Student: The target is the Rho-binding antiterminator from Crenobacter.

Target sequence: MAGENMARPLCCKNPVFQESTMSSTYRPVACDYYSELELTCLSRKRCAIHYHDDAGREFETLARITDLVTRDAQEFAVLDDGGEIRLDRLISVDGKRRADYGEE

Starting minibinder: QQQQQQQQSARKLMRLAFRLLRKNRKDFLKLVQAFIKQNGIKGLRSEKFQQALQQFLNKHGLQKEYRKFSRKDRRRAVKKIAELIYRVVKQQQ

Here is the predicted structure of the unmutated complex.
Amino acid sequence: MAGENMARPLCCKNPVFQESTMSSTYRPVACDYYSELELTCLSRKRCAIHYHDDAGREFETLARITDLVTRDAQEFAVLDDGGEIRLDRLISVDGKRRADYGEE
Amino acid sequence: QQQQQQQQSARKLMRLAFRLLRKNRKDFLKLVQAFIKQNGIKGLRSEKFQQALQQFLNKHGLQKEYRKFSRKDRRRAVKKIAELIYRVVKQQQ
Repeated sequence: MAGENMARPLCCKNPVFQESTMSSTYRPVACDYYSELELTCLSRKRCAIHYHDDAGREFETLARITDLVTRDAQEFAVLDDGGEIRLDRLISVDGKRRADYGEE
Repeated sequence: QQQQQQQQSARKLMRLAFRLLRKNRKDFLKLVQAFIKQNGIKGLRSEKFQQALQQFLNKHGLQKEYRKFSRKDRRRAVKKIAELIYRVVKQQQ
């Protein structure tokens, strides 16, 4: 989807702007969810990974998480196909939904 | 303020411990599998497993990197990790 070259986050010129312009800021996932990802990385289990891109489009892939990395204060899951998913883009991993985890 | 620092310290300790487990993944998985074979899956909830896990982490550098963390905090992190491992292994049954 076409992105807008906007420095101002308040542009609401059409409904797509809010989704495509707003969700670039990383917020860390819940600690218990990160721990689940650590265990998935240790097991190297090939599992269903549901995620979305910055435009809100949803994807599903079957892959192993081979690493968890931090870059520019953002955290990513590295997949065995070479792809990376920022952790806050995850919807579910191996049936474990990110939205079901909270801070403890 | 003290609670917030303790939470951040515990989070950092957990992540450092997992980093050591990932760096030594093959040996770690052998430890877990051998322990399950000898003591059963429920044995992963035992203090015996927590001690084995702590010794594994110390052998691979936990004590060197985490000297600033209290002994109590390190034991708590190990207990939490052991419980997480138990849940994953049990779920796979």

All structures and binding outcomes here are computed predictions, not experimental measurements.

For the first step, is the F28L variant predicted to out-bind the starting design?

Tutor: No, it falls short. Phe28, in the binder's second helix, rests against the target's Leu42, which the smaller leucine only grazes. The binder's Arg11 gains contacts with the target's Val29, Tyr34 and Glu75, but the starting design remains the incumbent, the best so far.

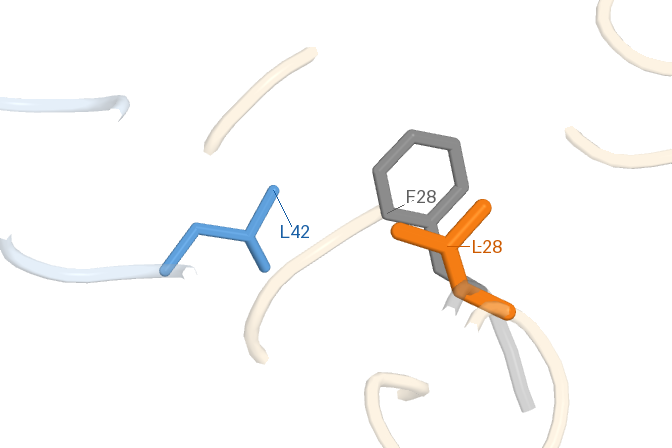
F28L beside the target's Leu42, with the old side chain gray, the new one orange and target residues blue. Only one of the repeated predictions is pictured each time, with dashes for its possible hydrogen bonds; the text follows the consensus of the predictions, so the two can differ.

Student: What is the predicted verdict on R15Y?

Tutor: Detrimental. Arg15, in the binder's first helix, lies against the target's Tyr34 and forms a salt bridge with its Glu75. Tyrosine keeps the Tyr34 contact but offers Glu75 an uncharged hydrogen bond instead.

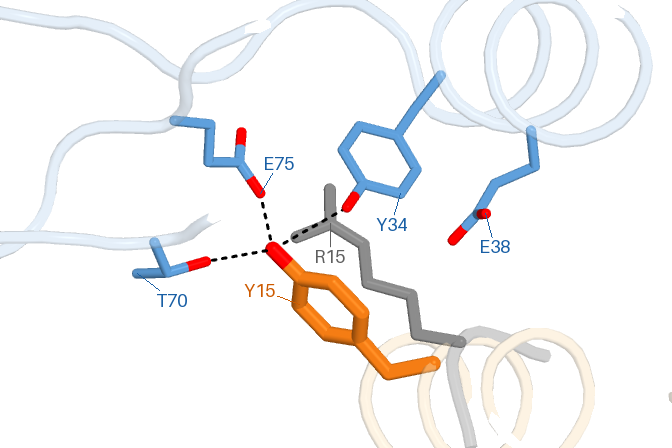
R15Y with the target's Tyr34, Glu38, Thr70 and Glu75.

Student: Say whether L29S is expected to hurt or help binding.

Tutor: Neither. Leu29, in the binder's second helix, only brushes the target's Leu42, and serine has no lasting target contact, so there seems little to lose. The binder's Arg11 picks up the target's Tyr34 and Glu75, with no net benefit.

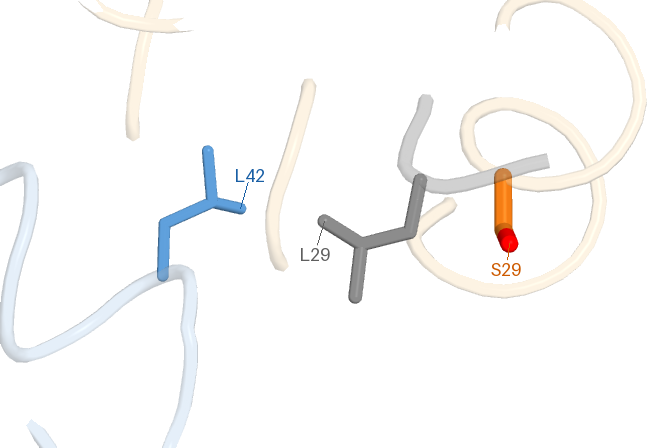
L29S near the target's Leu42.

Student: Does R15I improve predicted binding?

Tutor: No, it's roughly neutral. Isoleucine still meets the target's Tyr34 but cannot pair with Glu75. The binder's Arg11 takes up a salt bridge to Glu75 and a hydrogen bond to the target's Val29 backbone, which may compensate.

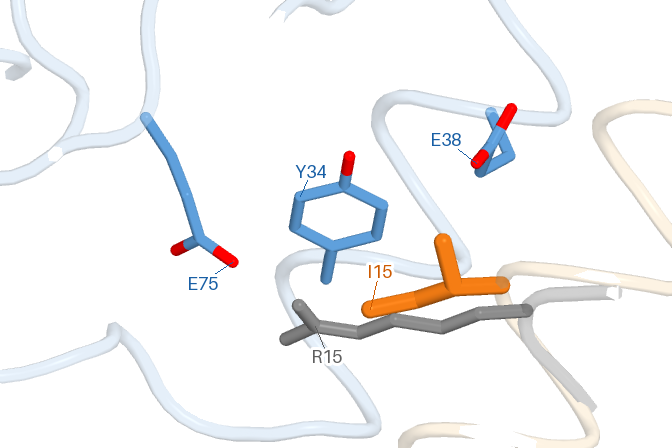
R15I with the target's Tyr34, Glu38 and Glu75.

Student: Can the M14P variant out-bind the incumbent in the predictions?

Tutor: No, it does worse. Methionine and proline alike just skim the target's Ser35, so contacts don't explain it. Proline lacks the backbone hydrogen needed for helical bonding and probably disturbs the binder's first helix.

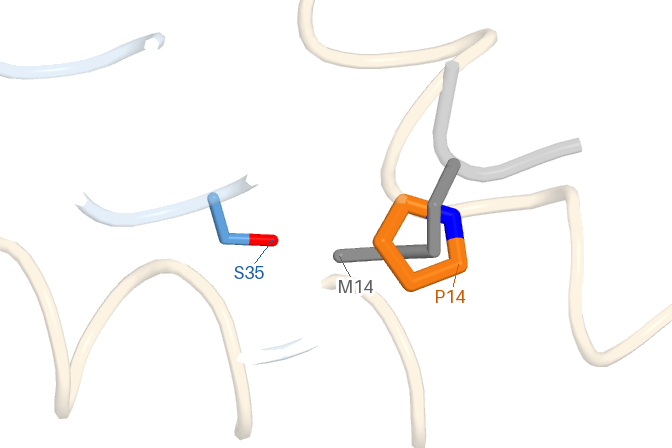
M14P near the target's Ser35.

Student: And the computed verdict on L29V?

Tutor: Neutral. Like serine, valine gives up the faint touch on the target's Leu42, which again appears dispensable.

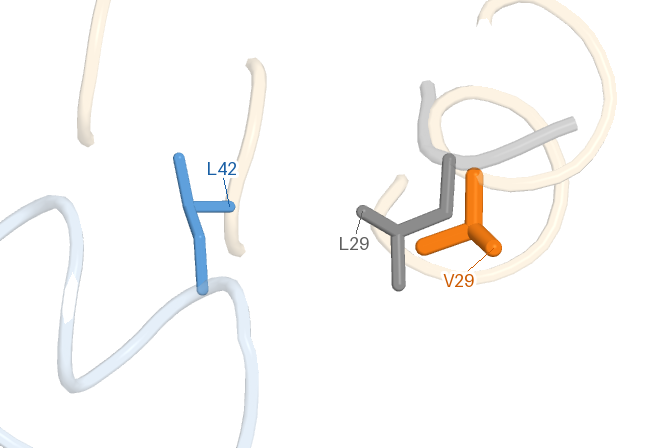
L29V near the target's Leu42.

Student: Does R15M hurt or help modelled binding?

Tutor: It hurts. Methionine retains the contact with the target's Tyr34 and loses the Glu75 salt bridge. The binder's Arg11 bonds to the target's Val29 backbone but does not take over Glu75 as it does alongside isoleucine. That suggests a positive partner for Glu75 matters, whichever residue supplies it.

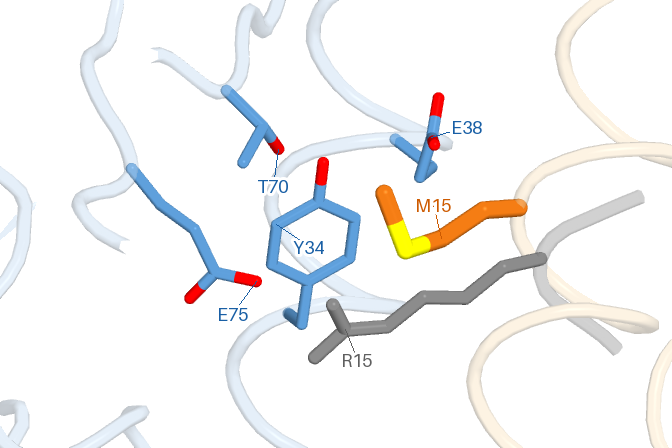
R15M with the target's Tyr34, Glu38, Thr70 and Glu75.

Student: Is R11N expected to improve binding?

Tutor: Yes. In the binder's first helix, arginine and asparagine both sit against the target's Cys31, so the contacts leave the gain unexplained. A short polar side chain may simply fit there more easily than a long charged one. The R11N variant becomes the incumbent, and the next substitutions are made on it.

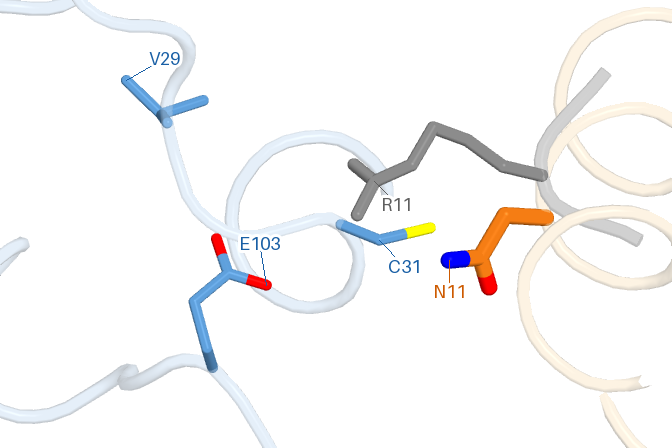
R11N with the target's Val29, Cys31 and Glu103.

Student: Is the L29E variant predicted to beat this new incumbent?

Tutor: No, it falls behind. Glutamate loses the slight contact with the target's Leu42, but so do serine and valine, at no cost. Its negative charge is the likelier culprit, perhaps because this face of the target is already acidic, though no direct repulsion appears.

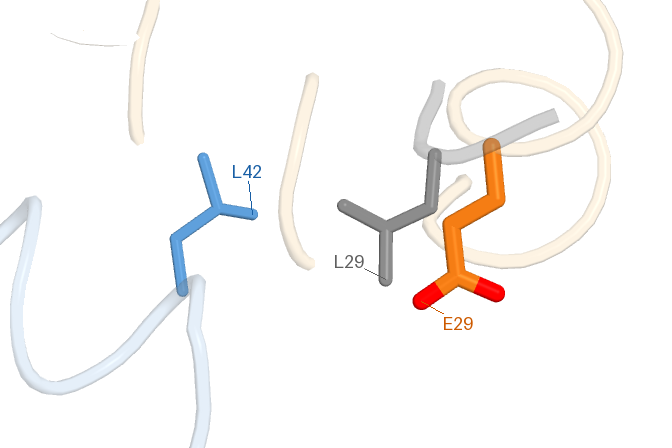
L29E near the target's Leu42.

Student: What verdict do the predictions give R15K?

Tutor: Neutral. Lysine preserves both the packing against the target's Tyr34 and the salt bridge to Glu75. Either long, positive side chain seems to serve, and the incumbent keeps its arginine.

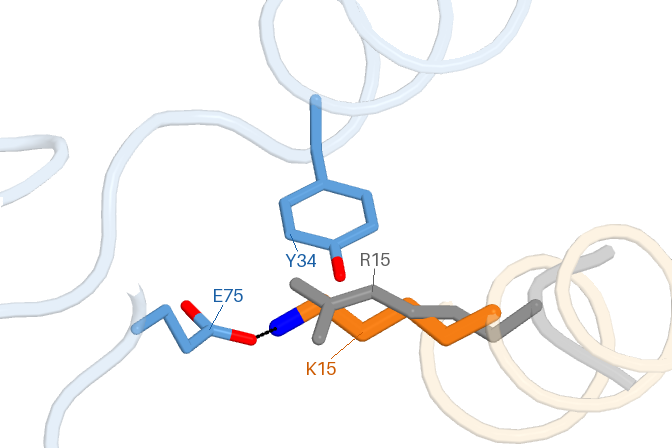
R15K with the target's Tyr34 and Glu75.

Student: Tell me whether L21R should hurt or help, as modelled.

Tutor: It hurts badly. Leu21, in the binder's first helix, nestles against the target's Leu42. With arginine, no reliable bound arrangement emerges, so its contacts can't be read. Plausibly, a long charged group is incompatible with this hydrophobic spot.

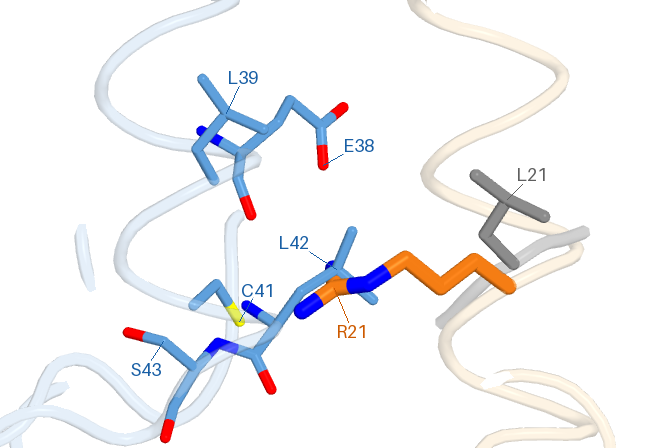
L21R, with the variant laid onto the earlier design's pose, beside the target's Glu38, Leu39, Cys41, Leu42 and Ser43.

Student: Does L84N improve computed binding?

Tutor: No, it makes it far worse. Leu84, in the binder's sixth helix, leans on the target's Leu39. Asparagine still reaches Leu39, so the contact alone doesn't account for the drop. A polar amide is a poor partner for leucine, and it may also unsettle the binder's own helix and core.

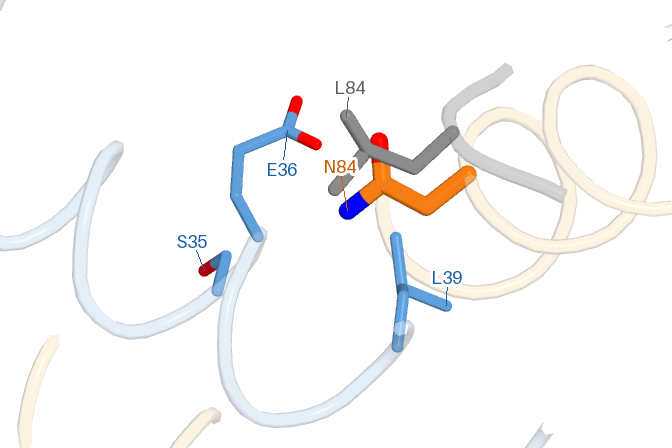
L84N with the target's Ser35, Glu36 and Leu39.

Student: Would the R22L variant be expected to out-bind the incumbent?

Tutor: No, it falls short. Arg22, in the binder's first helix, lies along the target's Glu38, Cys41 and Leu42 and forms salt bridges with Glu38 and Asp67. Leucine holds on to only Cys41 and Leu42. Leaving those acidic residues without their partner probably explains the loss.

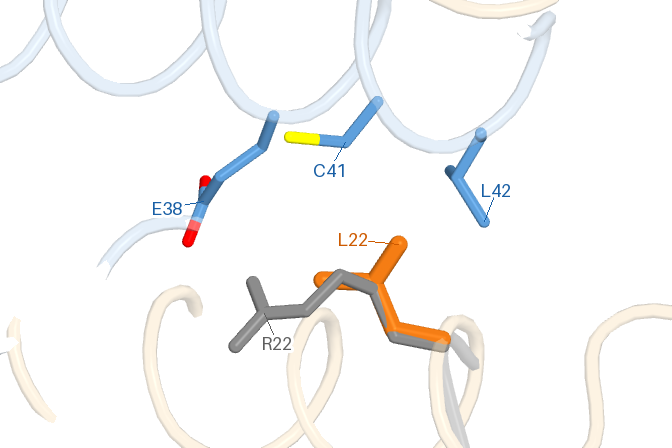
R22L, with the old binder laid onto the new pose, beside the target's Glu38, Cys41 and Leu42.

Student: Your predicted verdict on F18T?

Tutor: Strongly detrimental. The ring of Phe18, in the binder's first helix, spans the target's Ser35, Glu38, Leu39 and Leu42. Threonine no longer reaches Leu42. The binder's Leu21 and Arg22 also lose Leu42, and its Lys80 loses a salt bridge to the target's Asp32. The ring therefore seems to seat much of the interface.

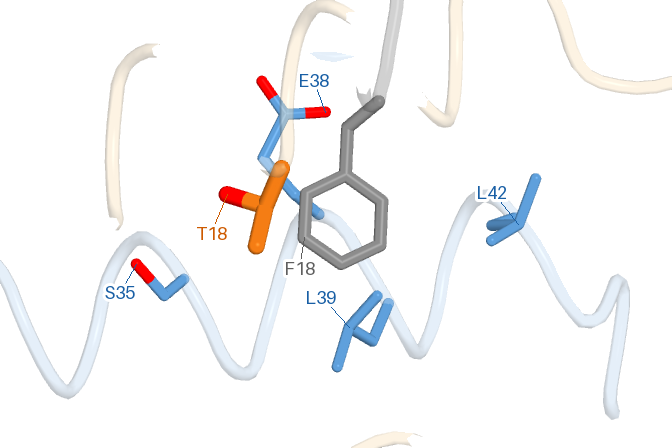
F18T with the target's Ser35, Glu38, Leu39 and Leu42.

Student: Is F28I predicted to hurt or help?

Tutor: Neither. In this incumbent, the binder's Phe28 only grazes the target's Leu42, as does isoleucine. The binder's Phe18 and Arg22 lose their Leu42 contacts, without evident cost. Leucine's earlier loss comes in a design where Phe28 packs more firmly, which might explain the difference, but the ring is not always needed.

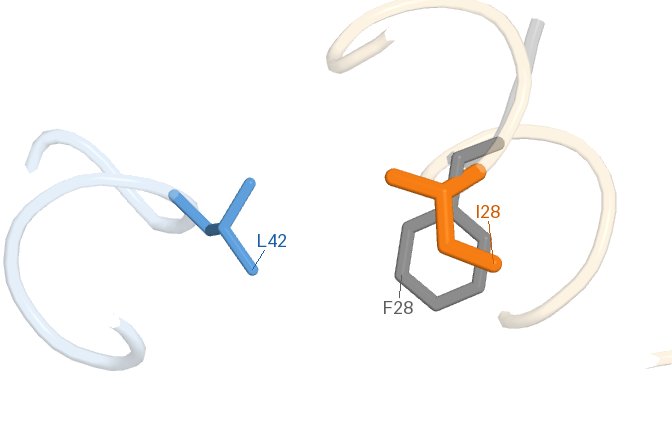
F28I beside the target's Leu42.

Student: Does R25Y improve binding in the predictions?

Tutor: No, it makes it much worse. Arg25, in the binder's second helix, touches the target's Leu42 and Arg44 and donates a hydrogen bond to the Leu42 backbone. Tyrosine keeps the packing and removes the like charge near Arg44, but loses that bond. Reaching the backbone at the end of the target's helix appears to matter more than avoiding the repulsion.

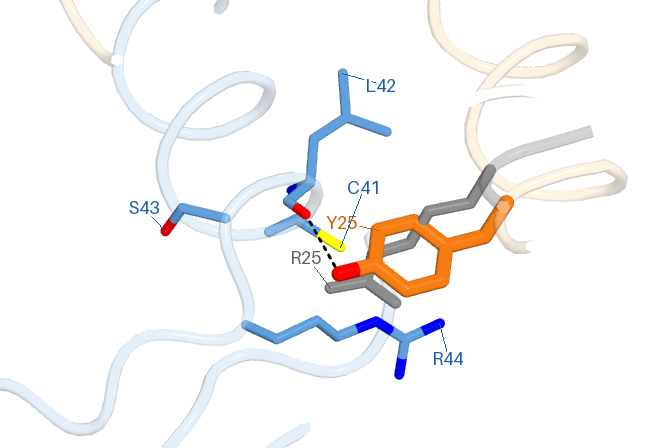
R25Y with the target's Cys41, Leu42, Ser43 and Arg44.

Student: Can the V88F variant out-bind the incumbent, as computed?

Tutor: Yes, it can. Val88, in the binder's sixth helix, reaches only the target's Leu39, while phenylalanine covers Leu39, Thr40 and Ser43. The binder's Gln91 regains a hydrogen bond to the target's Lys96, and its Gln92 packs against and hydrogen-bonds to the target's Lys45. In exchange, the binder's Leu84 leaves Leu39 and its Arg87 loses a salt bridge to the target's Glu36. The broader coverage and added bonds presumably outweigh those losses, and V88F is carried forward.

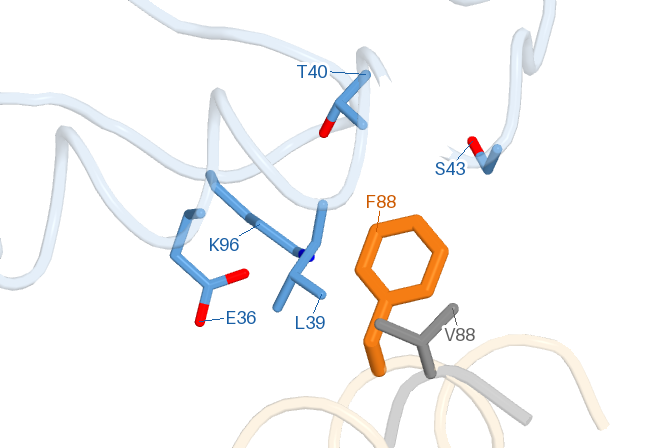
V88F with the target's Glu36, Leu39, Thr40, Ser43 and Lys96.

Student: Which design comes out best overall?

Tutor: The R11N/V88F design, which is predicted to bind far better than the starting one, with a confidently modelled interface.

Final sequence: QQQQQQQQSANKLMRLAFRLLRKNRKDFLKLVQAFIKQNGIKGLRSEKFQQALQQFLNKHGLQKEYRKFSRKDRRRAVKKIAELIYRFVKQQQ

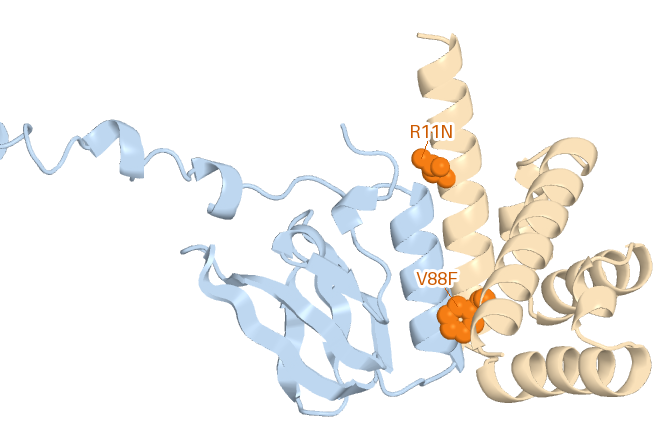
The final complex, with the target pale blue, the binder pale orange and the side chains changed by R11N/V88F as orange spheres.

Student: So what does this target want from a binder?

Tutor: The predictions favor hydrophobic cover for the target's helix around Leu39 and Leu42. On the binder, that means a large ring at position 18, leucine at 21 and an aromatic side chain at 88 that extends to the target's Thr40 and Ser43. Leu84 is worth keeping too, although it no longer packs against the target in the final design.

Around that patch, they favor positive side chains on the binder: Arg22 for the target's Glu38 and Asp67, arginine or lysine at 15 for Glu75, and Arg25 for the Leu42 backbone. At 11, asparagine is preferred to arginine. The binder's Lys80, Gln91 and Gln92 add polar contacts with the target's Asp32, Lys96 and Lys45, though no substitution tests them directly.

Binder position 29 tolerates serine or valine, and 28 accepts isoleucine, though leucine fares worse in the starting design. The predictions argue against glutamate at 29, proline at 14, tyrosine or methionine at 15, and leucine at 22. They weigh most heavily against threonine at 18, arginine at 21, asparagine at 84 and tyrosine at 25.